Q: The target is a reactive intermediate/imine deaminase from Paenibacillaceae, or possibly one domain of it: MTMEIKYGMDELPFAASSQSDSLLFVSGQGGTDPITGKITADDLEGQTILTLENITIILSQSGLTLEDIVKVNIYLKNRSDYEQFNRIYADIIPRPYPARTLIYCDLNFDLLVEIDVIAKLRK
The starting binder is a nanobody: QLQLVESGGGLVQAGGSLRLSCTASGSTVPMGWFRQGPGKEREFVASIYWLSGYPYYVDSVKGRFTISRDNAKNTLYLQMNSLKSEDTAVYYCAALAVDGPYASTHWGKGTRVTVSS

Co-folded model of the target and the binder:
């Protein structure tokens, strides 16, 4: 059975990831259920976990894990979420930690967090 | 080929418990439980973050349902306690199968849970 993978929920003008040389650039991910693609969590904890799970799925398509991440960009909606976000992040992202940028901004839909990463390919 | 086999459904009185199992016959993938009640769309119930094992639940089942996995058996479990009539549904195991650049959602055939009042 041949399955066609589409960008996002519909055919959108971006890829889930893009490779250049030994780097993999992963598009920004939100707190959607990794199986249905629909938002299923209203709180920061649920959205952060689902965001990182979605990143993990995309990395696995290139044979990678969270250990291969070299840069993380984080977009938080609310400044008050900083400490809770860091606790969740530290519990999931393996040591040694990659380089990181975190900013606050408005996000699409009802997202509380969006994350993109750059990873290093093993070959 | 990824195949999913659910078991554990049945008829139970309100306040009772059931344990659902789903065995996958393939690569380790993100897995979760979904359900579809009469005349409703299929809805998310629970999933477990595959790397850390951190569980996530829809609000209506928090504190009552517990998701877990046994990696050695490639089996996902859902312990359902304090069951309510609104939990009546066909419960589906779902998994995201990744094959190189391709990904698809695979669904089990489902296992019926009926909660009598």
């Amino acid at each position: 059975m041949t399955m066609e993978i589409k960008y996002g929920m519909d055919e959108l003008p971006f890829a889930a990831s893009s490779q250049s040389d030994s780097l993999l650039f992963v598009s920004g991910q939100g707190g959607t259920d990794p199986i249905t693609g629909k938002i299923t969590a209203d709180d920061l904890e649920g959205q952060t976990i689902l965001t990182l799970e979605n990143i993990t799925i995309i990395l696995s398509q290139s044979g990678l894990t969270l250990e291969d991440i070299v840069k993380v960009n984080i977009y938080l909606k609310n400044r008050s979420d900083y400490e809770q976000f860091n606790r969740i992040y530290a519990d999931i992202i393996p040591r040694p930690y990659p380089a990181r940028t975190l900013i606050y901004c408005d996000l699409n839909f009802d997202l509380l967090v969006e994350i993109d990463v750059i990873a290093k390919l093993r070959k | 080929q990824l195949q999913l086999v659910e078991s554990g459904g049945g008829l139970v009185q309100a306040g009772g418990s059931l344990r659902l199992s789903c065995t996958a016959s393939g690569s380790t993938v993100p897995m979760g439980w979904f359900r579809q009640g009469p005349g409703k769309e299929r809805e998310f119930v629970a999933s477990i973050y595959w790397l850390s094992g951190y569980p996530y639940y829809v609000d209506s089942v928090k504190g009552r349902f517990t998701i877990s996995r046994d990696n050695a058996k490639n089996t996902l479990y859902l312990q359902m306690n304090s069951l309510k009539s609104e939990d009546t549904a066909v419960y589906y195991c779902a998994a995201l199968a990744v094959d190189g650049p391709y990904a698809s959602t695979h669904w089990g055939k489902g296992t019926r849970v009926t909660v009598s009042s």
What site are we discussing?

A: A helical stretch of the target from G46 to Q61, the neighboring loop residues from T32 to D43, and M3 on a strand. All structures and binding effects here are inferred by computation, not observed. Numbering runs sequentially along each chain rather than by an antibody scheme.

Q: Explain what Y49R does to the binding of the starting design.

A: It is predicted to impair binding. Neither the start nor this design has a reliable pose on the target, so contacts cannot explain why.

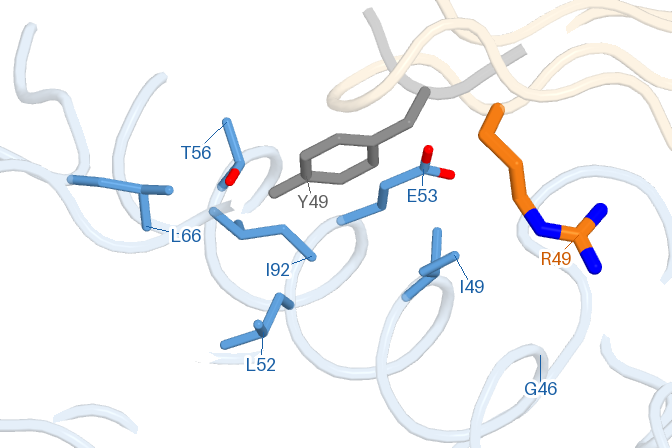
Y49R near target I49, E53 and T56, with the old side chain gray, the new one orange and target residues blue. Dashes in these pictures mark polar contacts in a single prediction; the description keeps to bonds found in a majority of the models.

Q: Would Y102F make the binder better?

A: Probably not; predicted binding looks unchanged. Without the tyrosine hydroxyl, the ring just grazes target Q61, which seems to add little.

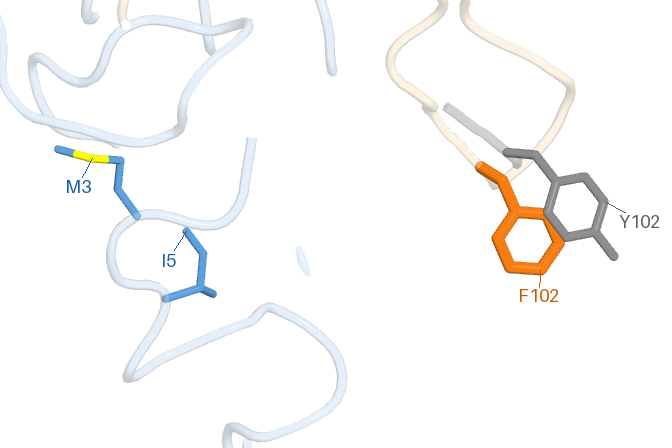
Y102F with target M3 and I5.

Q: Does A94F strengthen binding to the target?

A: No, modelled binding gets weaker. A bulky ring replaces a methyl just before the binder's third binding loop, but both poses are too uncertain to show a cause.

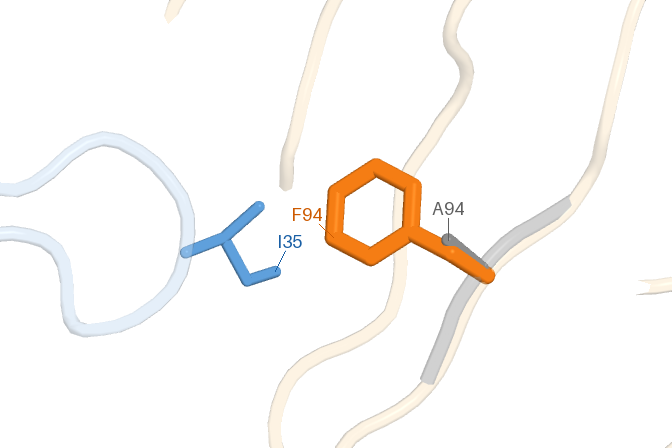
A94F with target I35, the old binder overlaid on the new pose.

Q: Explain what P101S does to binding.

A: It leaves predicted binding about the same. Serine frees the backbone from proline's ring, yet the binder still has no well-defined placement.

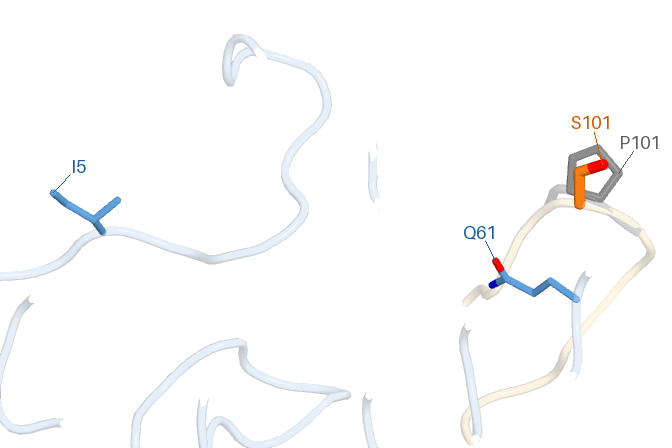
P101S with target I5 and Q61.

Q: Would Y49F improve the binder?

A: Probably not; it looks unchanged in the prediction. The ring stays and the hydroxyl goes, with no dependable contacts for either version.

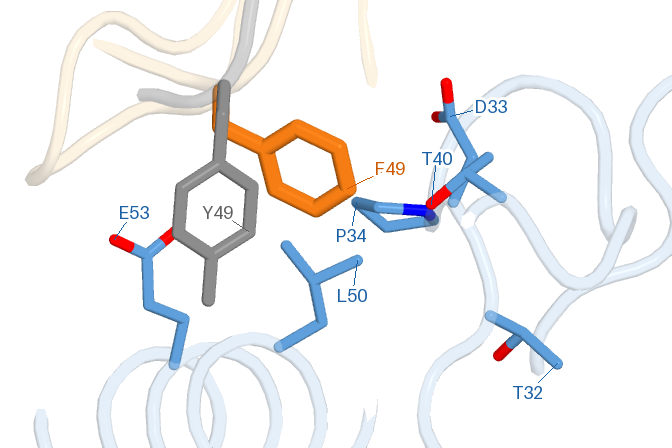
Y49F with target P34, L50 and E53, the old binder overlaid on the new pose.

Q: Does Y56L strengthen binding?

A: No, binding is expected to weaken. Leucine gives up both the aromatic face and the hydroxyl, and the unsettled pose leaves open which matters.

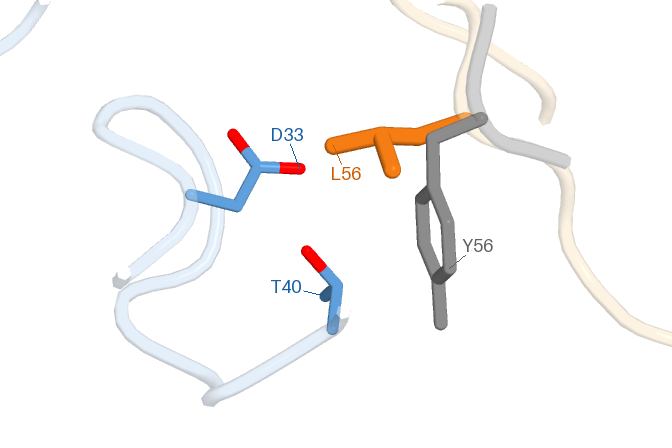
Y56L with target D33 and T40, the old binder overlaid on the new pose.

Q: What does A103V do to binding?

A: It impairs computed binding. Valine adds branched bulk to the third binding loop, but no trustworthy contacts account for the loss. The start remains the current lead.

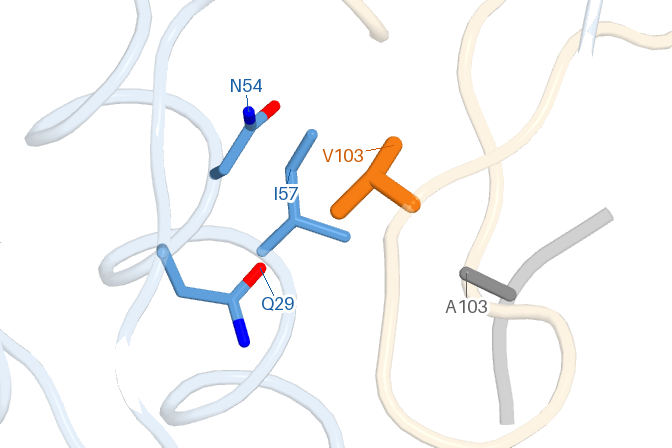
A103V with target Q29, N54 and I57, the old binder overlaid on the new pose.

Q: Would P30V make the binder better?

A: Probably, yes; predicted binding improves, and this becomes the current lead. The binder now takes a well-defined pose, with its V30 against target P34. Valine offers a small nonpolar surface suited to that ring, and removing the binder's own proline may also let its first binding loop settle.

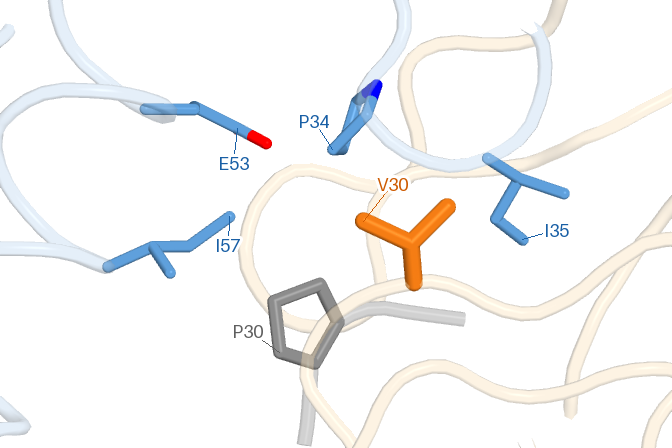
P30V with target P34, I35, E53 and I57.

Q: With V30 in place, does Y49R strengthen binding?

A: Yes, it strengthens modelled binding and is carried forward. In this pose, tyrosine lies against target P34, L50 and E53 and hydrogen-bonds to N54. Arginine keeps all that, adding a salt bridge to target E53 and a hydrogen bond to the backbone of T32. Nearby, binder Y54 trades target I49 for A41, binder Y56 leaves A41, and binder L96 meets target I35.

The same substitution hurts the starting design, which suggests that arginine pays off only when the binder holds its charged tip next to suitable partners.

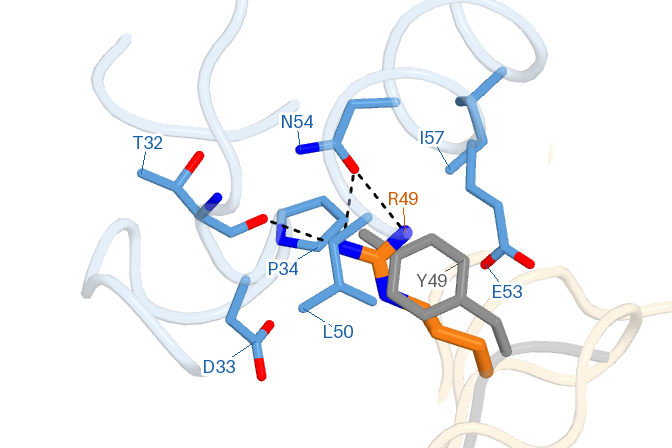
Y49R with target T32, P34, L50, E53 and N54.

Q: Explain what G100E does to binding.

A: It is predicted to impair binding. Glycine only brushes target S60 and Q61. With glutamate the pose shifts: E100 makes a backbone hydrogen bond with Q61 and binder Y102 reaches target M9, but binder V98 and P101 lose their contacts with Q61. Glycine's small size or flexibility may support the earlier loop arrangement.

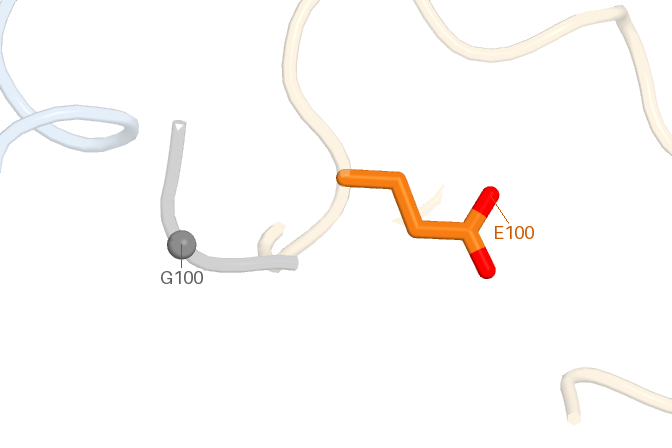
G100E, the old binder overlaid on the new pose, with no target residue near enough to draw.

Q: Would A103D make a better binder?

A: Probably not; the prediction looks worse. Alanine lightly touches target Q61, whereas aspartate ends up near target D10, another negative charge. Binder Y102 gains target I57 and I58, and binder G100 takes over the Q61 hydrogen bond from P101, but binder L96 and V98 lose their packing on I35 and Q61. Repulsion may contribute, although valine's result on the starting design hints that size matters too.

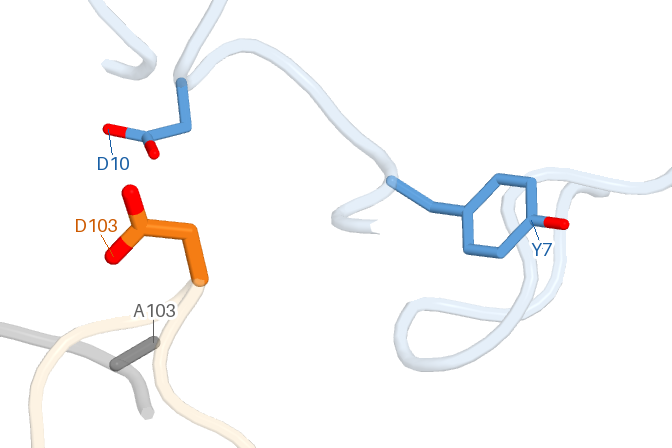
A103D with target Y7 and D10, the old binder overlaid on the new pose.

Q: Does A95F strengthen binding to the target?

A: No, computed binding gets weaker. Alanine is at the edge of contact with target I35, and phenylalanine finds no consistent partner. Binder S47 also loses its hydrogen bond to target D33. The ring may disturb the binder's own packing.

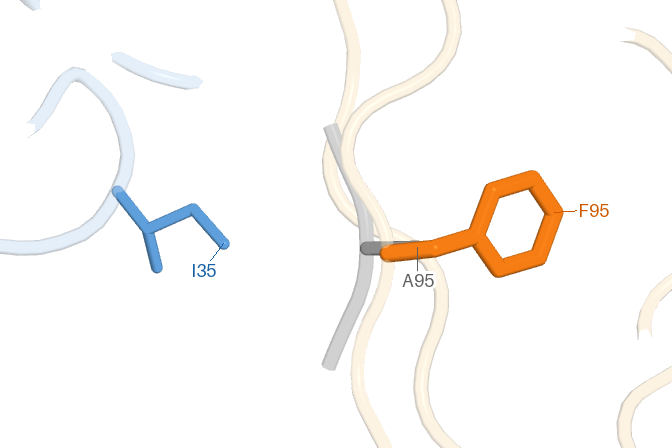
A95F with target I35.

Q: What does Y56R do to binding?

A: It severely impairs predicted binding. Both side chains rest on target T40, while binder Y54 moves from target A41 to I49 and binder L96 loses target I35. Those modest changes hardly explain so large a drop. Since leucine also fares worse, tyrosine's flat ring or hydroxyl may suit this part of the target loop.

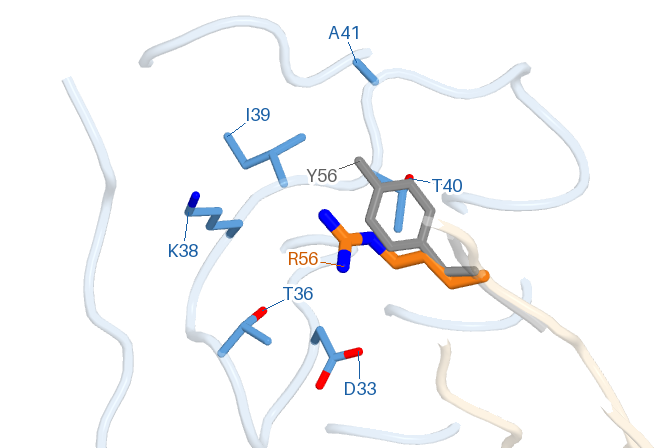
Y56R with target D33, K38, T40 and A41.

Q: Would L51I make the binder better?

A: Probably not; modelled binding looks unchanged. Neither isomer keeps a steady hold on the target. The bond from binder S47 to target D33 disappears here too, apparently at little cost. The current lead stays P30V/Y49R.

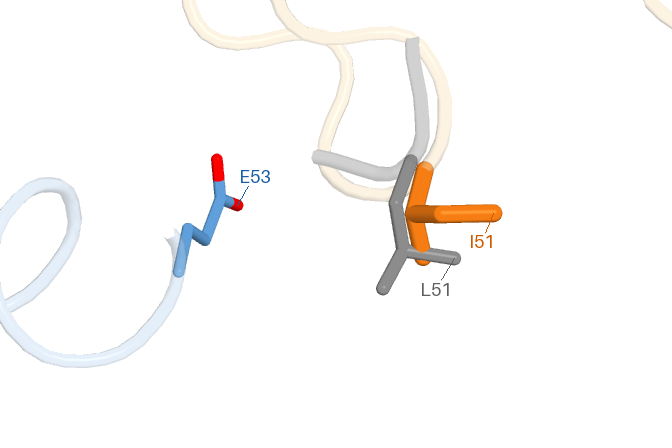
L51I with target E53.

Q: Does L96F strengthen binding?

A: Yes, binding is predicted to strengthen, and F96 joins the current lead. Like leucine, it sits against target P34 and I35, but its broader face may cover that nonpolar patch better. Binder T105 gains target I35 and binder Y56 regains target A41, while binder R49 comes away from P34.

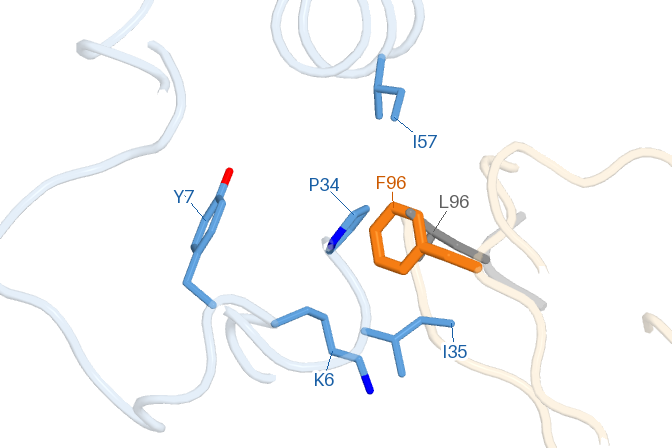
L96F with target P34, I35 and I57.

Q: Explain what V29F does to binding.

A: It enhances computed binding and is kept. Valine touches only target I57, while phenylalanine spans I57 and S60, about one helical turn apart. Binder F96 now reaches I57 as well, though binder Y56 loses target A41. The benefit plausibly comes from two rings sheltering the same hydrophobic side chain.

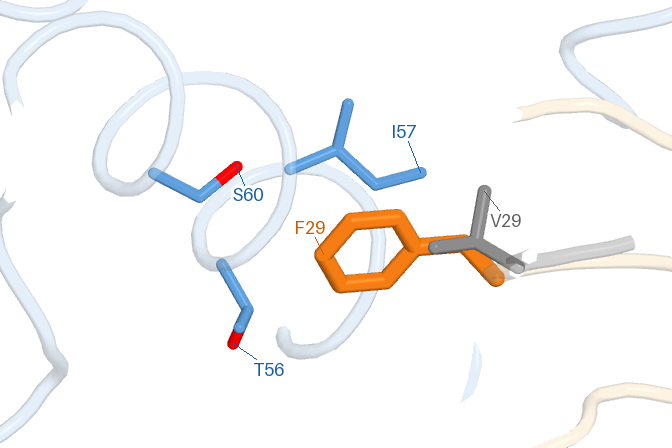
V29F with target T56, I57 and S60.

Q: Would F29W improve the binder?

A: Probably not; predicted binding looks about the same, so F29 stays. Tryptophan keeps target I57 and exchanges S60 for T56, and binder Y56 recovers target A41. Either aromatic seems to cover the helix adequately.

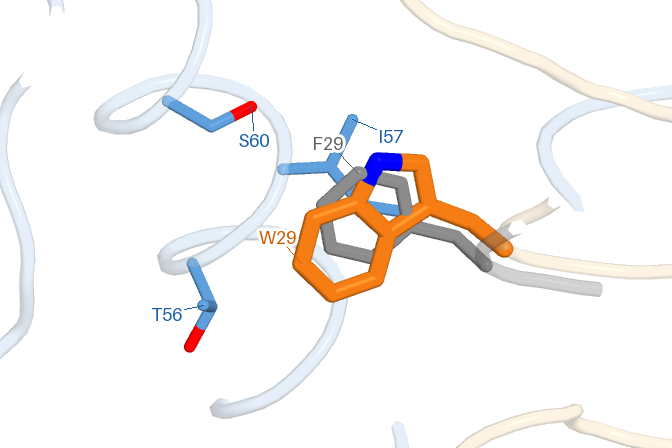
F29W with target T56, I57 and S60.

Q: Does T105F strengthen binding to the target?

A: No, expected binding gets weaker. Both residues contact target I35, but with the ring present, binder F96 loses I35 and binder F34 loses target T36. New contacts from binder V30 to I35 and binder R49 to target P34 apparently fail to compensate. Another ring may crowd a patch that is already well covered.

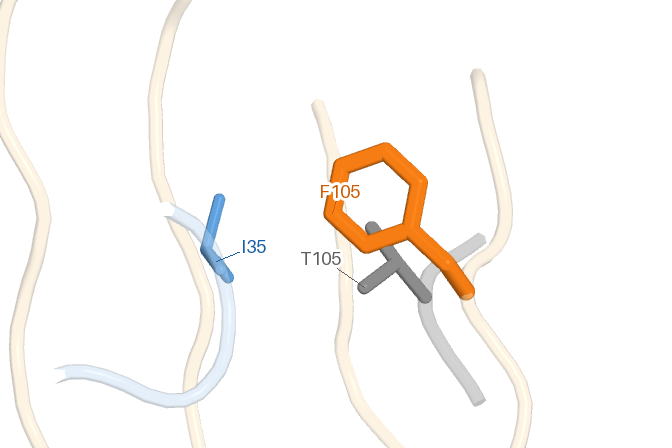
T105F with target I35.

Q: Which design is best overall?

A: V29F/P30V/Y49R/L96F, which has a confidently modelled interface and is predicted to bind far better than the start: QLQLVESGGGLVQAGGSLRLSCTASGSTFVMGWFRQGPGKEREFVASIRWLSGYPYYVDSVKGRFTISRDNAKNTLYLQMNSLKSEDTAVYYCAAFAVDGPYASTHWGKGTRVTVSS

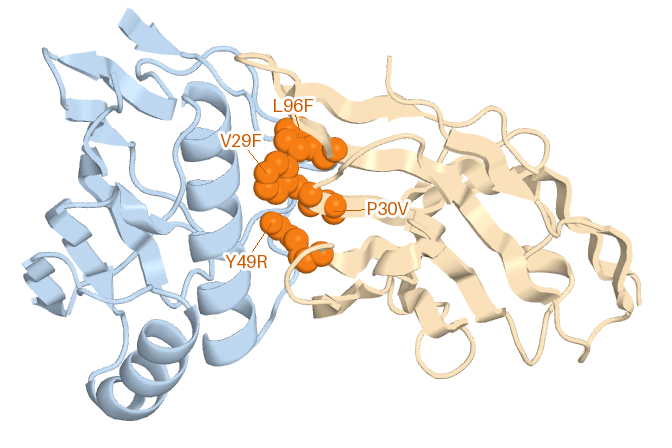
The final complex, with the target pale blue, the binder pale orange and side chains that differ from the start as orange spheres.

Q: What does this target want from a binder?

A: The predictions favor nonpolar cover for target P34, I35 and I57. That means valine at binder position 30, phenylalanine at 96, and phenylalanine or tryptophan at 29, supported by binder F34 and T105 on I35.

They also favor arginine at binder position 49, provided V30 is present, to pair with target E53 and hydrogen-bond to N54 and the T32 backbone. Binder S52 adds hydrogen bonds to E53, and binder Y54 covers target A41, G46 and L50. Binder position 56, on target T40, does best as tyrosine, while binder V98, P101 and A103 hold target Q61 at the far end of the helix.

The predictions argue against phenylalanine at binder positions 94, 95 and 105, glutamate at 100, valine or aspartate at 103, and leucine or especially arginine at 56.